Mutating a nanobody against a Pseudomonas CdiI immunity protein

Target, a CdiI immunity protein domain-containing protein from Pseudomonas: MNLKECNDTLCDLLKRSGYEDEADEIQALVAIVLDPGSSDSQRNEAIKNLTMRCHPKWLGDFFIDGMTYPQWTDLITHFEKLLNRQKRP

Starting nanobody, the binder: EVQLLESGGGLVQPGGSLRLSCAASGRLSDFLRVAWFRQAPGKERELVSEIYSSGLIDYADSVKGRFTISRDNSKNTLYLQMNSLKPEDTAVYYCNADPKDGTGLYDYWGQGTLVTVSS

Computed backbone of the complex, before any changes:
């Protein structure tokens, strides 16, 4: 999965599990990361905010219908790795 | 320093089957995710299938029901069983692995193996 595909998967899982507001916020932040018009500062700030959500006490604490905890944390870890590849100096 | 080496590509008729292999120099169980990608001439590289350390598996819609990803941790080998092959499956197939390491800065790629589906 690339960043867009991973975001689409995460947001769909969150919405199906009753976390629609969190999914909408994550999707808005990823849109900033992927927008060619975003400045490096805007992109890096969005990545920082998204990375904070990848913490086990945030996204890791959500109960996701149809997933085991290791499956969910694997997706979150992959999402964080994809975000880190988007950082600008 | 992980090396990935694909094999099993070749020329096959439509409706045929191939099994691709990817030998890893490191332990496959040490990766977060291992995957097959493909790139057809003039197209962007696309995900075919992936398997996570947890056993979570994903397939591209275009290959669901025809392709099966699997791994053998004792042989450090990732497999792709490709059945009911179509001309649109013609591509270079790449093995890809993401380490569990938290840096997240890079992943590993093989050199690719060519699959040609032609009548």
């Amino acid at each position: 999965m690339n960043l867009k595909e991973c975001n689409d998967t995460l947001c769909d899982l969150l919405k199906r599990s009753g976390y629609e507001d969190e999914a909408d916020e994550i999707q808005a932040l990823v849109a900033i990361v992927l927008d060619p018009g975003s400045s490096d500062s805007q992109r890096n700030e969005a990545i920082k905010n998204l990375t904070m959500r990848c913490h086990p006490k945030w996204l890791g604490d959500f109960f996701i219908d149809g997933m085991t905890y290791p499956q969910w944390t694997d997706l979150i870890t992959h999402f964080e790795k994809l975000l880190n590849r988007q950082k600008r100096p | 320093e992980v090396q990935l080496l694909e094999s099993g590509g070749g020329l096959v008729q439509p409706g045929g089957s191939l099994r691709l292999s990817c030998a890893a120099s490191g332990r496959l169980s040490d990766f977060l995710r291992v995957a097959w990608f493909r790139q057809a001439p003039g197209k962007e590289r696309e995900l075919v299938s992936e398997i996570y350390s947890s056993g979570l598996i994903d397939y591209a819609d275009s290959v669901k029901g025809r392709f099966t990803i699997s791994r053998d941790n004792s042989k450090n080998t990732l497999y792709l069983q490709m059945n009911s092959l179509k001309p649109e499956d013609t591509a270079v197939y790449y093995c890809n692995a993401d380490p569990k390491d938290g840096t997240g800065l890079y992943d590993y790629w093989g050199q690719g193996t060519l699959v040609t589906v032609s009548s």

Residues are numbered sequentially along each chain, not by an antibody scheme. All structures, and every gain or loss described, were computed rather than measured.

The site was mostly helical, centred on the target's stretch from P70 to R85, with loop residues M1 and M67 alongside. The binder's CDR2 lay against target Q71, D74, L75 and H78, its CDR1 also reached D74 and H78, and its CDR3 met K81 and R85. A script chose the mutations and applied them in pairs to the baseline, meaning the best design so far. Mutated positions always belong to the binder.

The first mutant carried Y52H and S53T in CDR2, and its predicted binding was far worse than the baseline's. Y52 had rested against target M1, D74, L75 and H78 and hydrogen bonded to H78, while S53 had hydrogen bonded to D74. The mutant could not be placed reliably, so its contacts were unknown. Histidine's smaller, more polar ring may have filled the space poorly.

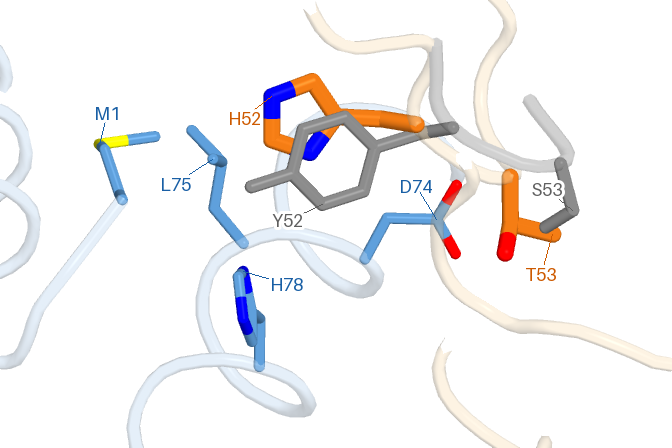
Y52H and S53T laid onto the baseline pose near target M1, D74, L75 and H78, with old side chains gray, new ones orange and target residues blue. Here and below, any dashes link polar atoms that lie close in one sampled model; the discussion ignores those that don't recur across predictions.

Modelling placed Y52S with D101F far below the baseline, with no dependable pose. Serine removed the ring at 52 altogether, probably leaving a gap beside target H78. D101 in CDR3 had bonded to target K81 through its backbone, so phenylalanine there might have acted by reshaping the loop.

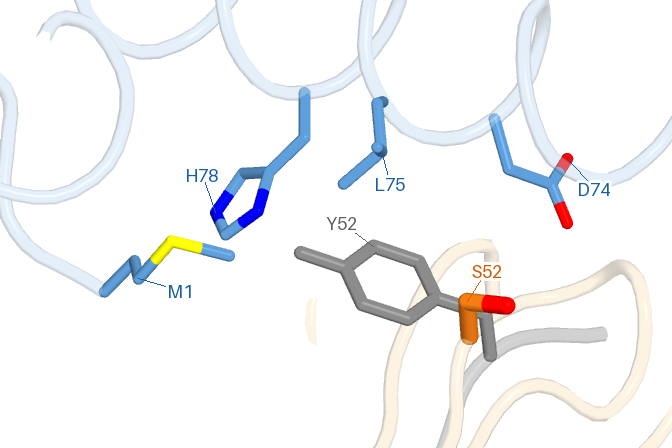
Y52S laid onto the baseline pose beside target M1, D74, L75 and H78.

R33G with D107N was predicted to be a far poorer binder, and its position on the target was uncertain. R33 in CDR1 had leaned against target H78, whereas D107 in CDR3 only grazed R85. Glycine gave up that support and asparagine gave up a negative charge near an arginine; either could have mattered.

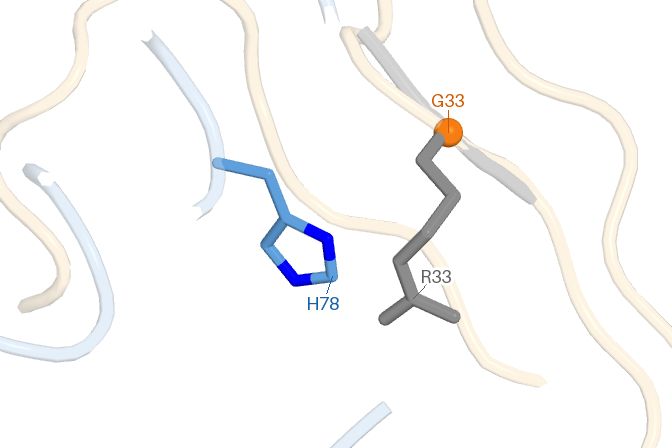
R33G laid onto the baseline pose next to target H78.

Predicted binding with S54L and L105A worsened sharply, and no trustworthy pose emerged. S54 in CDR2 had nestled against target P70 and Q71 and hydrogen bonded to D74 through both backbone and side chain. Leucine is bulkier and has no hydroxyl to offer a carboxylate. L105 in CDR3 had only brushed target R85, making position 54 the likelier cause.

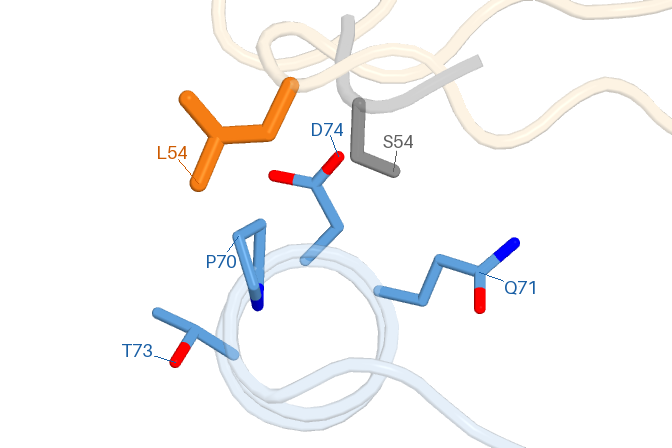
S54L near target P70, Q71, T73 and D74.

Computed affinity following D58F and D98E turned out higher. D58 in CDR2 had scarcely reached target M1, but F58 lay against M1, T9 and L75, a largely nonpolar patch that suits a ring better than a charge. In CDR3, D98 had touched target K81 and formed a salt bridge with R85. The longer E98 bridged to K81 instead, and also contacted and hydrogen bonded to H78. Meanwhile, binder Y52 lost its hydrogen bond to H78 and its contact with L75, and binder L32 lost contact with K81. Either mutation could have driven the net gain, and both entered the baseline.

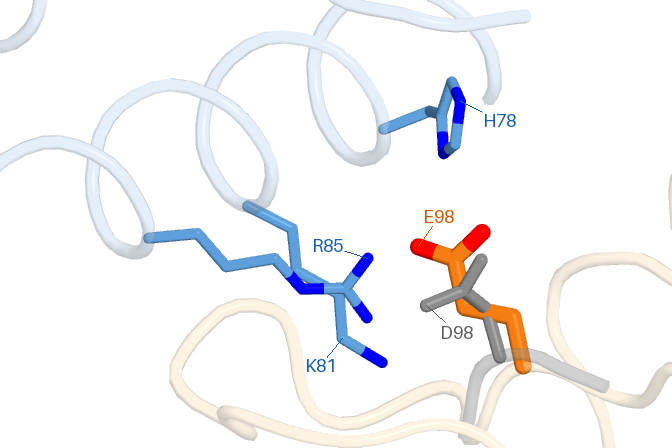
D98E among target H78, K81 and R85.

With E50W and S53N, both in CDR2, predicted binding was far worse than the new baseline's, and the complex could not be modelled with confidence. E50 had hydrogen bonded to the backbone of target M1, and S53 to D74. Tryptophan replaced an acceptor with a large ring, and asparagine changed the reach of the donor, so both bonds were plausibly disturbed.

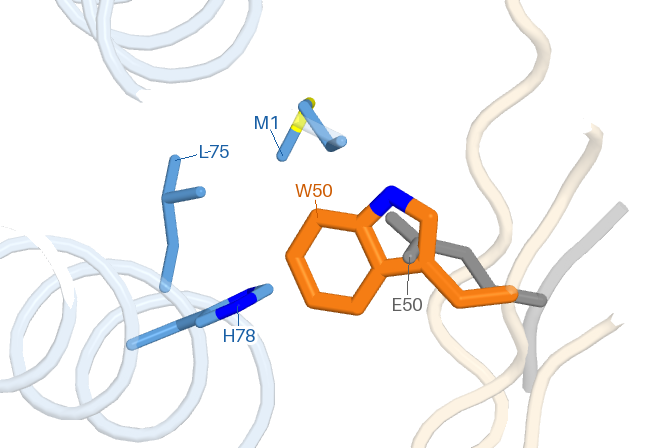
E50W beside target M1, L75 and H78.

The calculation put S53T with F58N below the baseline. T53 stayed only marginally in touch with target D74, without the hydrogen bond serine had made. N58 hardly reached target M1 and gave up T9 and L75, much resembling the original aspartate. This fitted a preference for a nonpolar ring at 58, although the lost bond at 53 could also explain the drop.

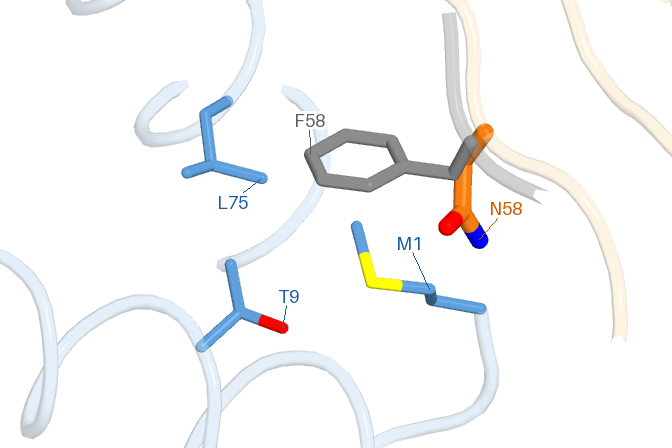
F58N near target M1, T9 and L75.

L56W with D107W was likely a far poorer binder in the prediction, which settled on no clear pose. L56 in CDR2 had fitted against target M67 and Q71, where tryptophan may have been too large. In this baseline D107 formed a salt bridge with target R85, which tryptophan could not replace.

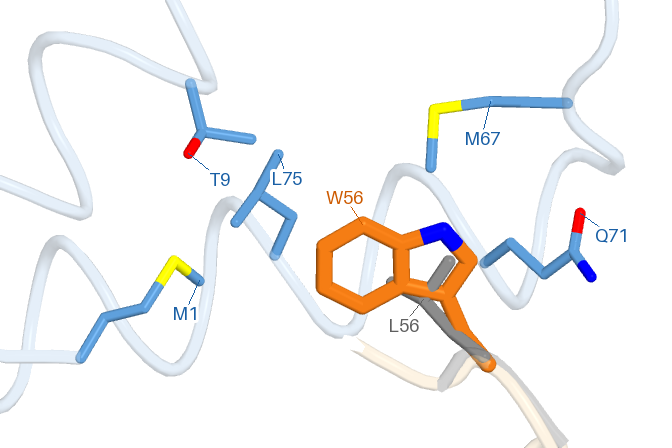
L56W among target M1, T9, M67, Q71 and L75.

Modelled binding with Y52N and Y106P fell steeply, leaving the pose unresolved. Y52 had still covered target D74 and H78, a surface asparagine could hardly match. Y106 in CDR3 had only skimmed target R85, but proline restricts the backbone and may have bent the loop.

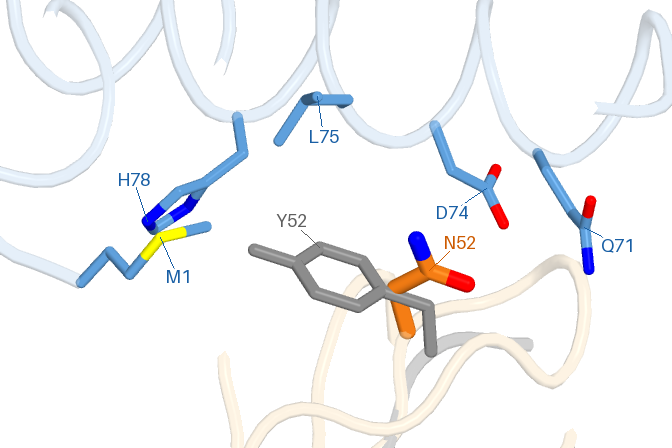
Y52N laid onto the baseline pose near target M1, Q71, D74, L75 and H78.

Predicted affinity after S54P and G102A came out far lower, with no reliable placement. Proline has neither a hydroxyl nor a backbone NH, so it could not reproduce the bonds from S54 to target D74. G102 in CDR3 had made no lasting contact, and the effect of alanine there could not be separated out.

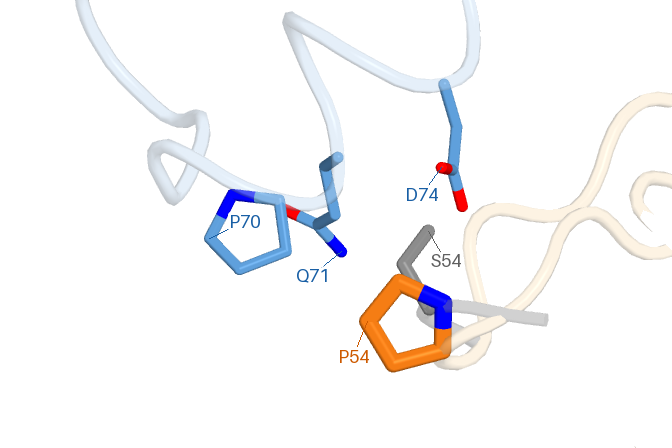
S54P beside target P70, Q71 and D74.

Binding after R33P and Y52E was computed to be far worse than the baseline's, and the pose was again doubtful. Both original side chains had touched target H78. Proline may have distorted CDR1, while glutamate put a negative charge where a ring had met the acidic target D74.

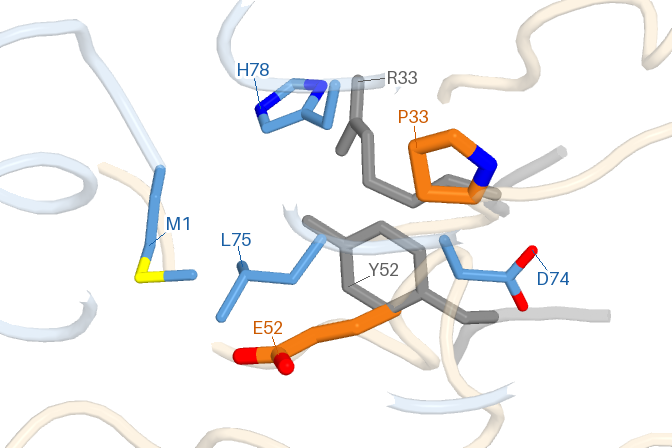
Y52E and R33P laid onto the baseline pose near target M1, D74, L75 and H78.

The prediction ranked L32I with G55L far below the baseline and gave no credible complex. L32 in CDR1 had sat against target D74, T77 and H78, and G55 in CDR2 had lightly touched Q71. The contacts did not explain so large a loss. Isoleucine's branching near the backbone, or a side chain in a turn that needed glycine, were both possibilities.

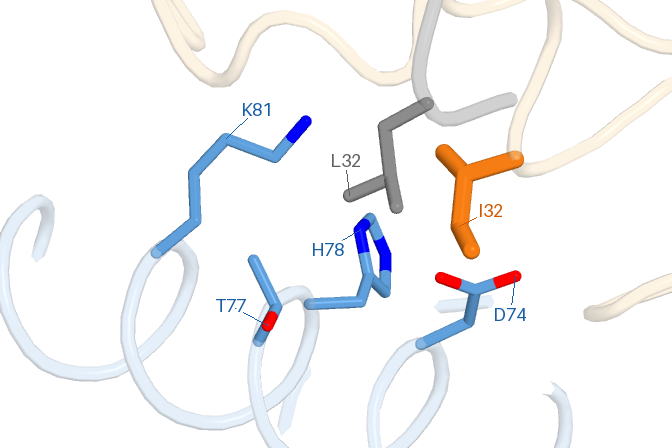
L32I against target D74, T77, H78 and K81.

Y52R with L56N was expected to bind far more poorly, and it could not be positioned with any certainty. The ring over target D74 and H78 became a flexible, charged chain, and the leucine against target M67 and Q71 became an amide. Both changes probably cost nonpolar contact.

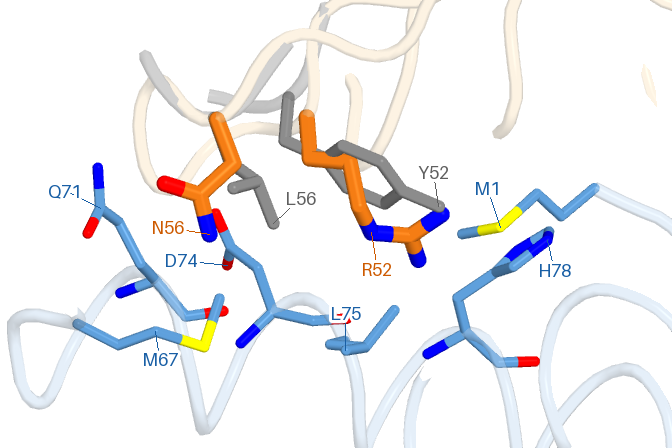
Y52R and L56N laid onto the baseline pose near target M1, M67, Q71, D74, L75 and H78.

Predicted binding with Y52F and G102V improved. F52 kept the contacts with target D74 and H78, so the tyrosine hydroxyl, no longer bonded to H78 in the baseline, appeared dispensable. Where glycine had made no lasting contact, V102 lay against target E80 and K81, whose carbon stems can suit a small nonpolar group, and its backbone hydrogen bonded to N84. Binder L105 also settled against target R85, while framework L47 left target M1 and binder E98 lost its salt bridge to K81. The new contacts pointed to V102, though neither mutation was tested alone. Both were carried forward.

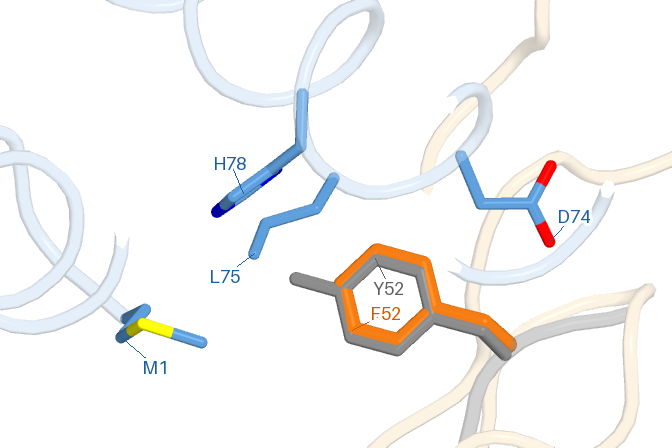
Y52F beside target M1, D74, L75 and H78.

Computed affinity following R33A and Y106D turned out lower than the updated baseline's. A33 no longer held contact with target H78, D106 lost the faint touch on target R85, and binder L105 came away from R85 too. Binder F52 gained contact with target M1 and E98 regained its bridge to K81, but these evidently did not compensate. As with glycine and proline, the result suggested that position 33 needed the length to reach H78.

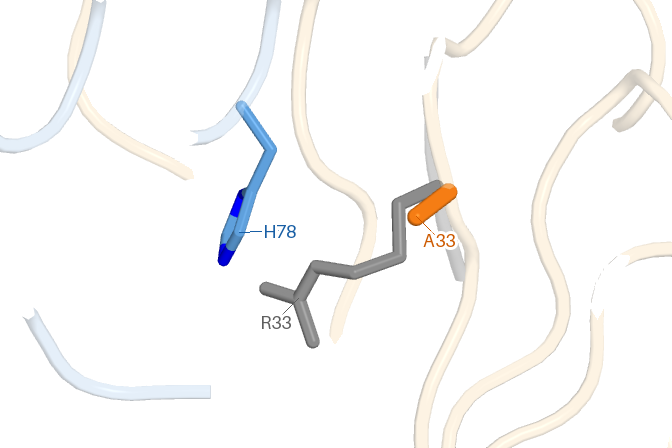
R33A next to target H78.

For F52K with V102Q, predicted binding was far worse than the baseline's, with no convincing pose. Lysine lacked the flat face that F52 had presented to target D74 and H78, and a charge opposite to D74 was apparently no substitute. Glutamine was longer and more polar than the valine that had fitted against target E80 and K81.

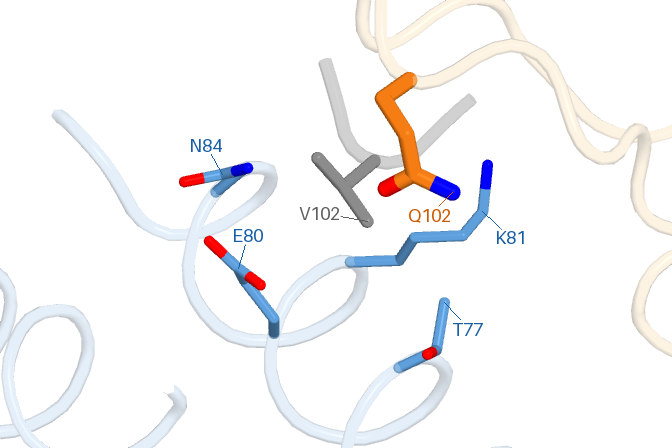
V102Q laid onto the baseline pose near target T77, E80, K81 and N84.

Modelling placed F52L with L56F far below the baseline and left the binder's position unclear. The pair swapped a ring and a leucine between the spot facing target D74 and H78 and the spot facing M67 and Q71. Overall composition was unchanged, which suggested that shape mattered as well as hydrophobicity.

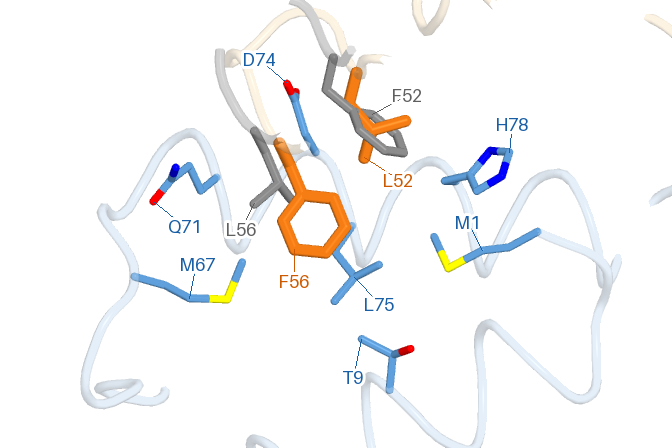
F52L and L56F near target M1, T9, M67, Q71, D74, L75 and H78.

F52W with S53T was predicted to be a far poorer binder and yielded no secure pose. Tryptophan may have been too broad for the space at target D74 and H78, and threonine put the serine's bond to D74 at risk. T53 had still allowed a pose when paired with F58N, so suspicion fell more on the larger ring.

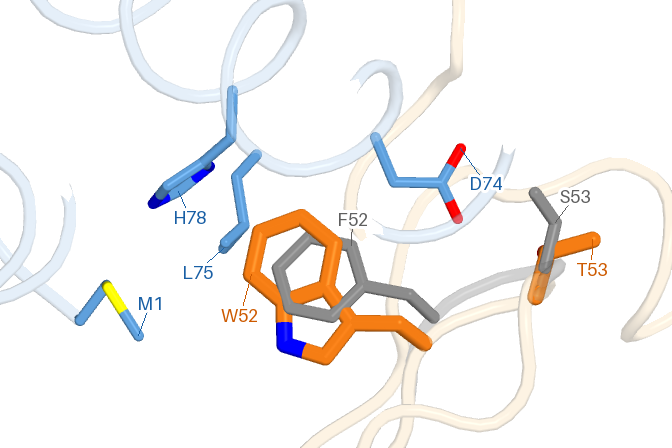
F52W and S53T laid onto the baseline pose near target M1, D74, L75 and H78.

Predicted binding with T103Y and G104D, both in CDR3, improved. Y103 only brushed target N84, as threonine had. G104 had been at the fringe of target K81 and R85, whereas D104 hydrogen bonded to K81 through its backbone. Binder E98 recovered its salt bridge to K81, and binder L105 gained contact with target N84. The gain may have come from a better seated loop and an added negative charge near basic residues, but it could not be assigned to either mutation. Both were kept.

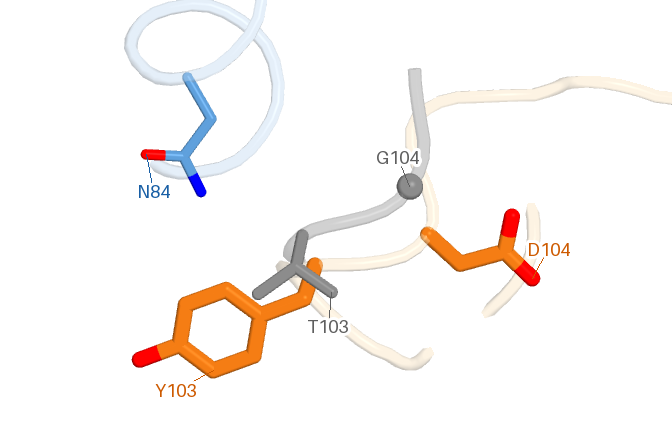
G104D and T103Y near target N84.

This mutant was the best design overall. It carried Y52F, D58F, D98E, G102V, T103Y and G104D, had a confidently modelled interface, and was predicted to bind far better than the starting nanobody.

Final sequence: EVQLLESGGGLVQPGGSLRLSCAASGRLSDFLRVAWFRQAPGKERELVSEIFSSGLIFYADSVKGRFTISRDNSKNTLYLQMNSLKPEDTAVYYCNAEPKDVYDLYDYWGQGTLVTVSS

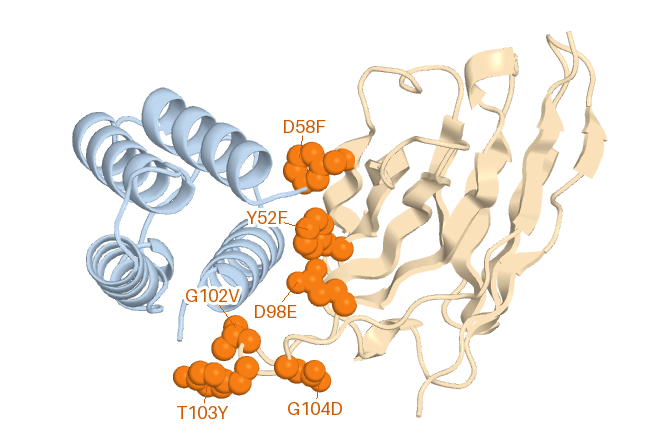
The final complex, with the target pale blue, the binder pale orange and side chains that differ from the start as orange spheres.

Because the mutations came in pairs, the preferences at single positions remained inferences. Around target D74 and H78, the predictions favored a phenylalanine or tyrosine ring at binder position 52, flanked by L32 and the long R33, with serines at 53 and 54 to hydrogen bond to D74. They favored leucine at 56 against target M67 and Q71, glutamate at 50 for the backbone of M1, and a nonpolar ring at 58 against M1 and T9.

Along target E80 to R85, they favored acidic side chains at binder positions 98 and 107 to pair with K81 and R85, compact nonpolar ones at 102 and 105, and a CDR3 backbone able to bond to K81 and N84, as in the loop carrying Y103 and D104. The changes to avoid, on these predictions, were smaller, charged or larger replacements for the ring at 52, loss of the serines at 53 and 54, shortening of R33, and rings or an amide at 56.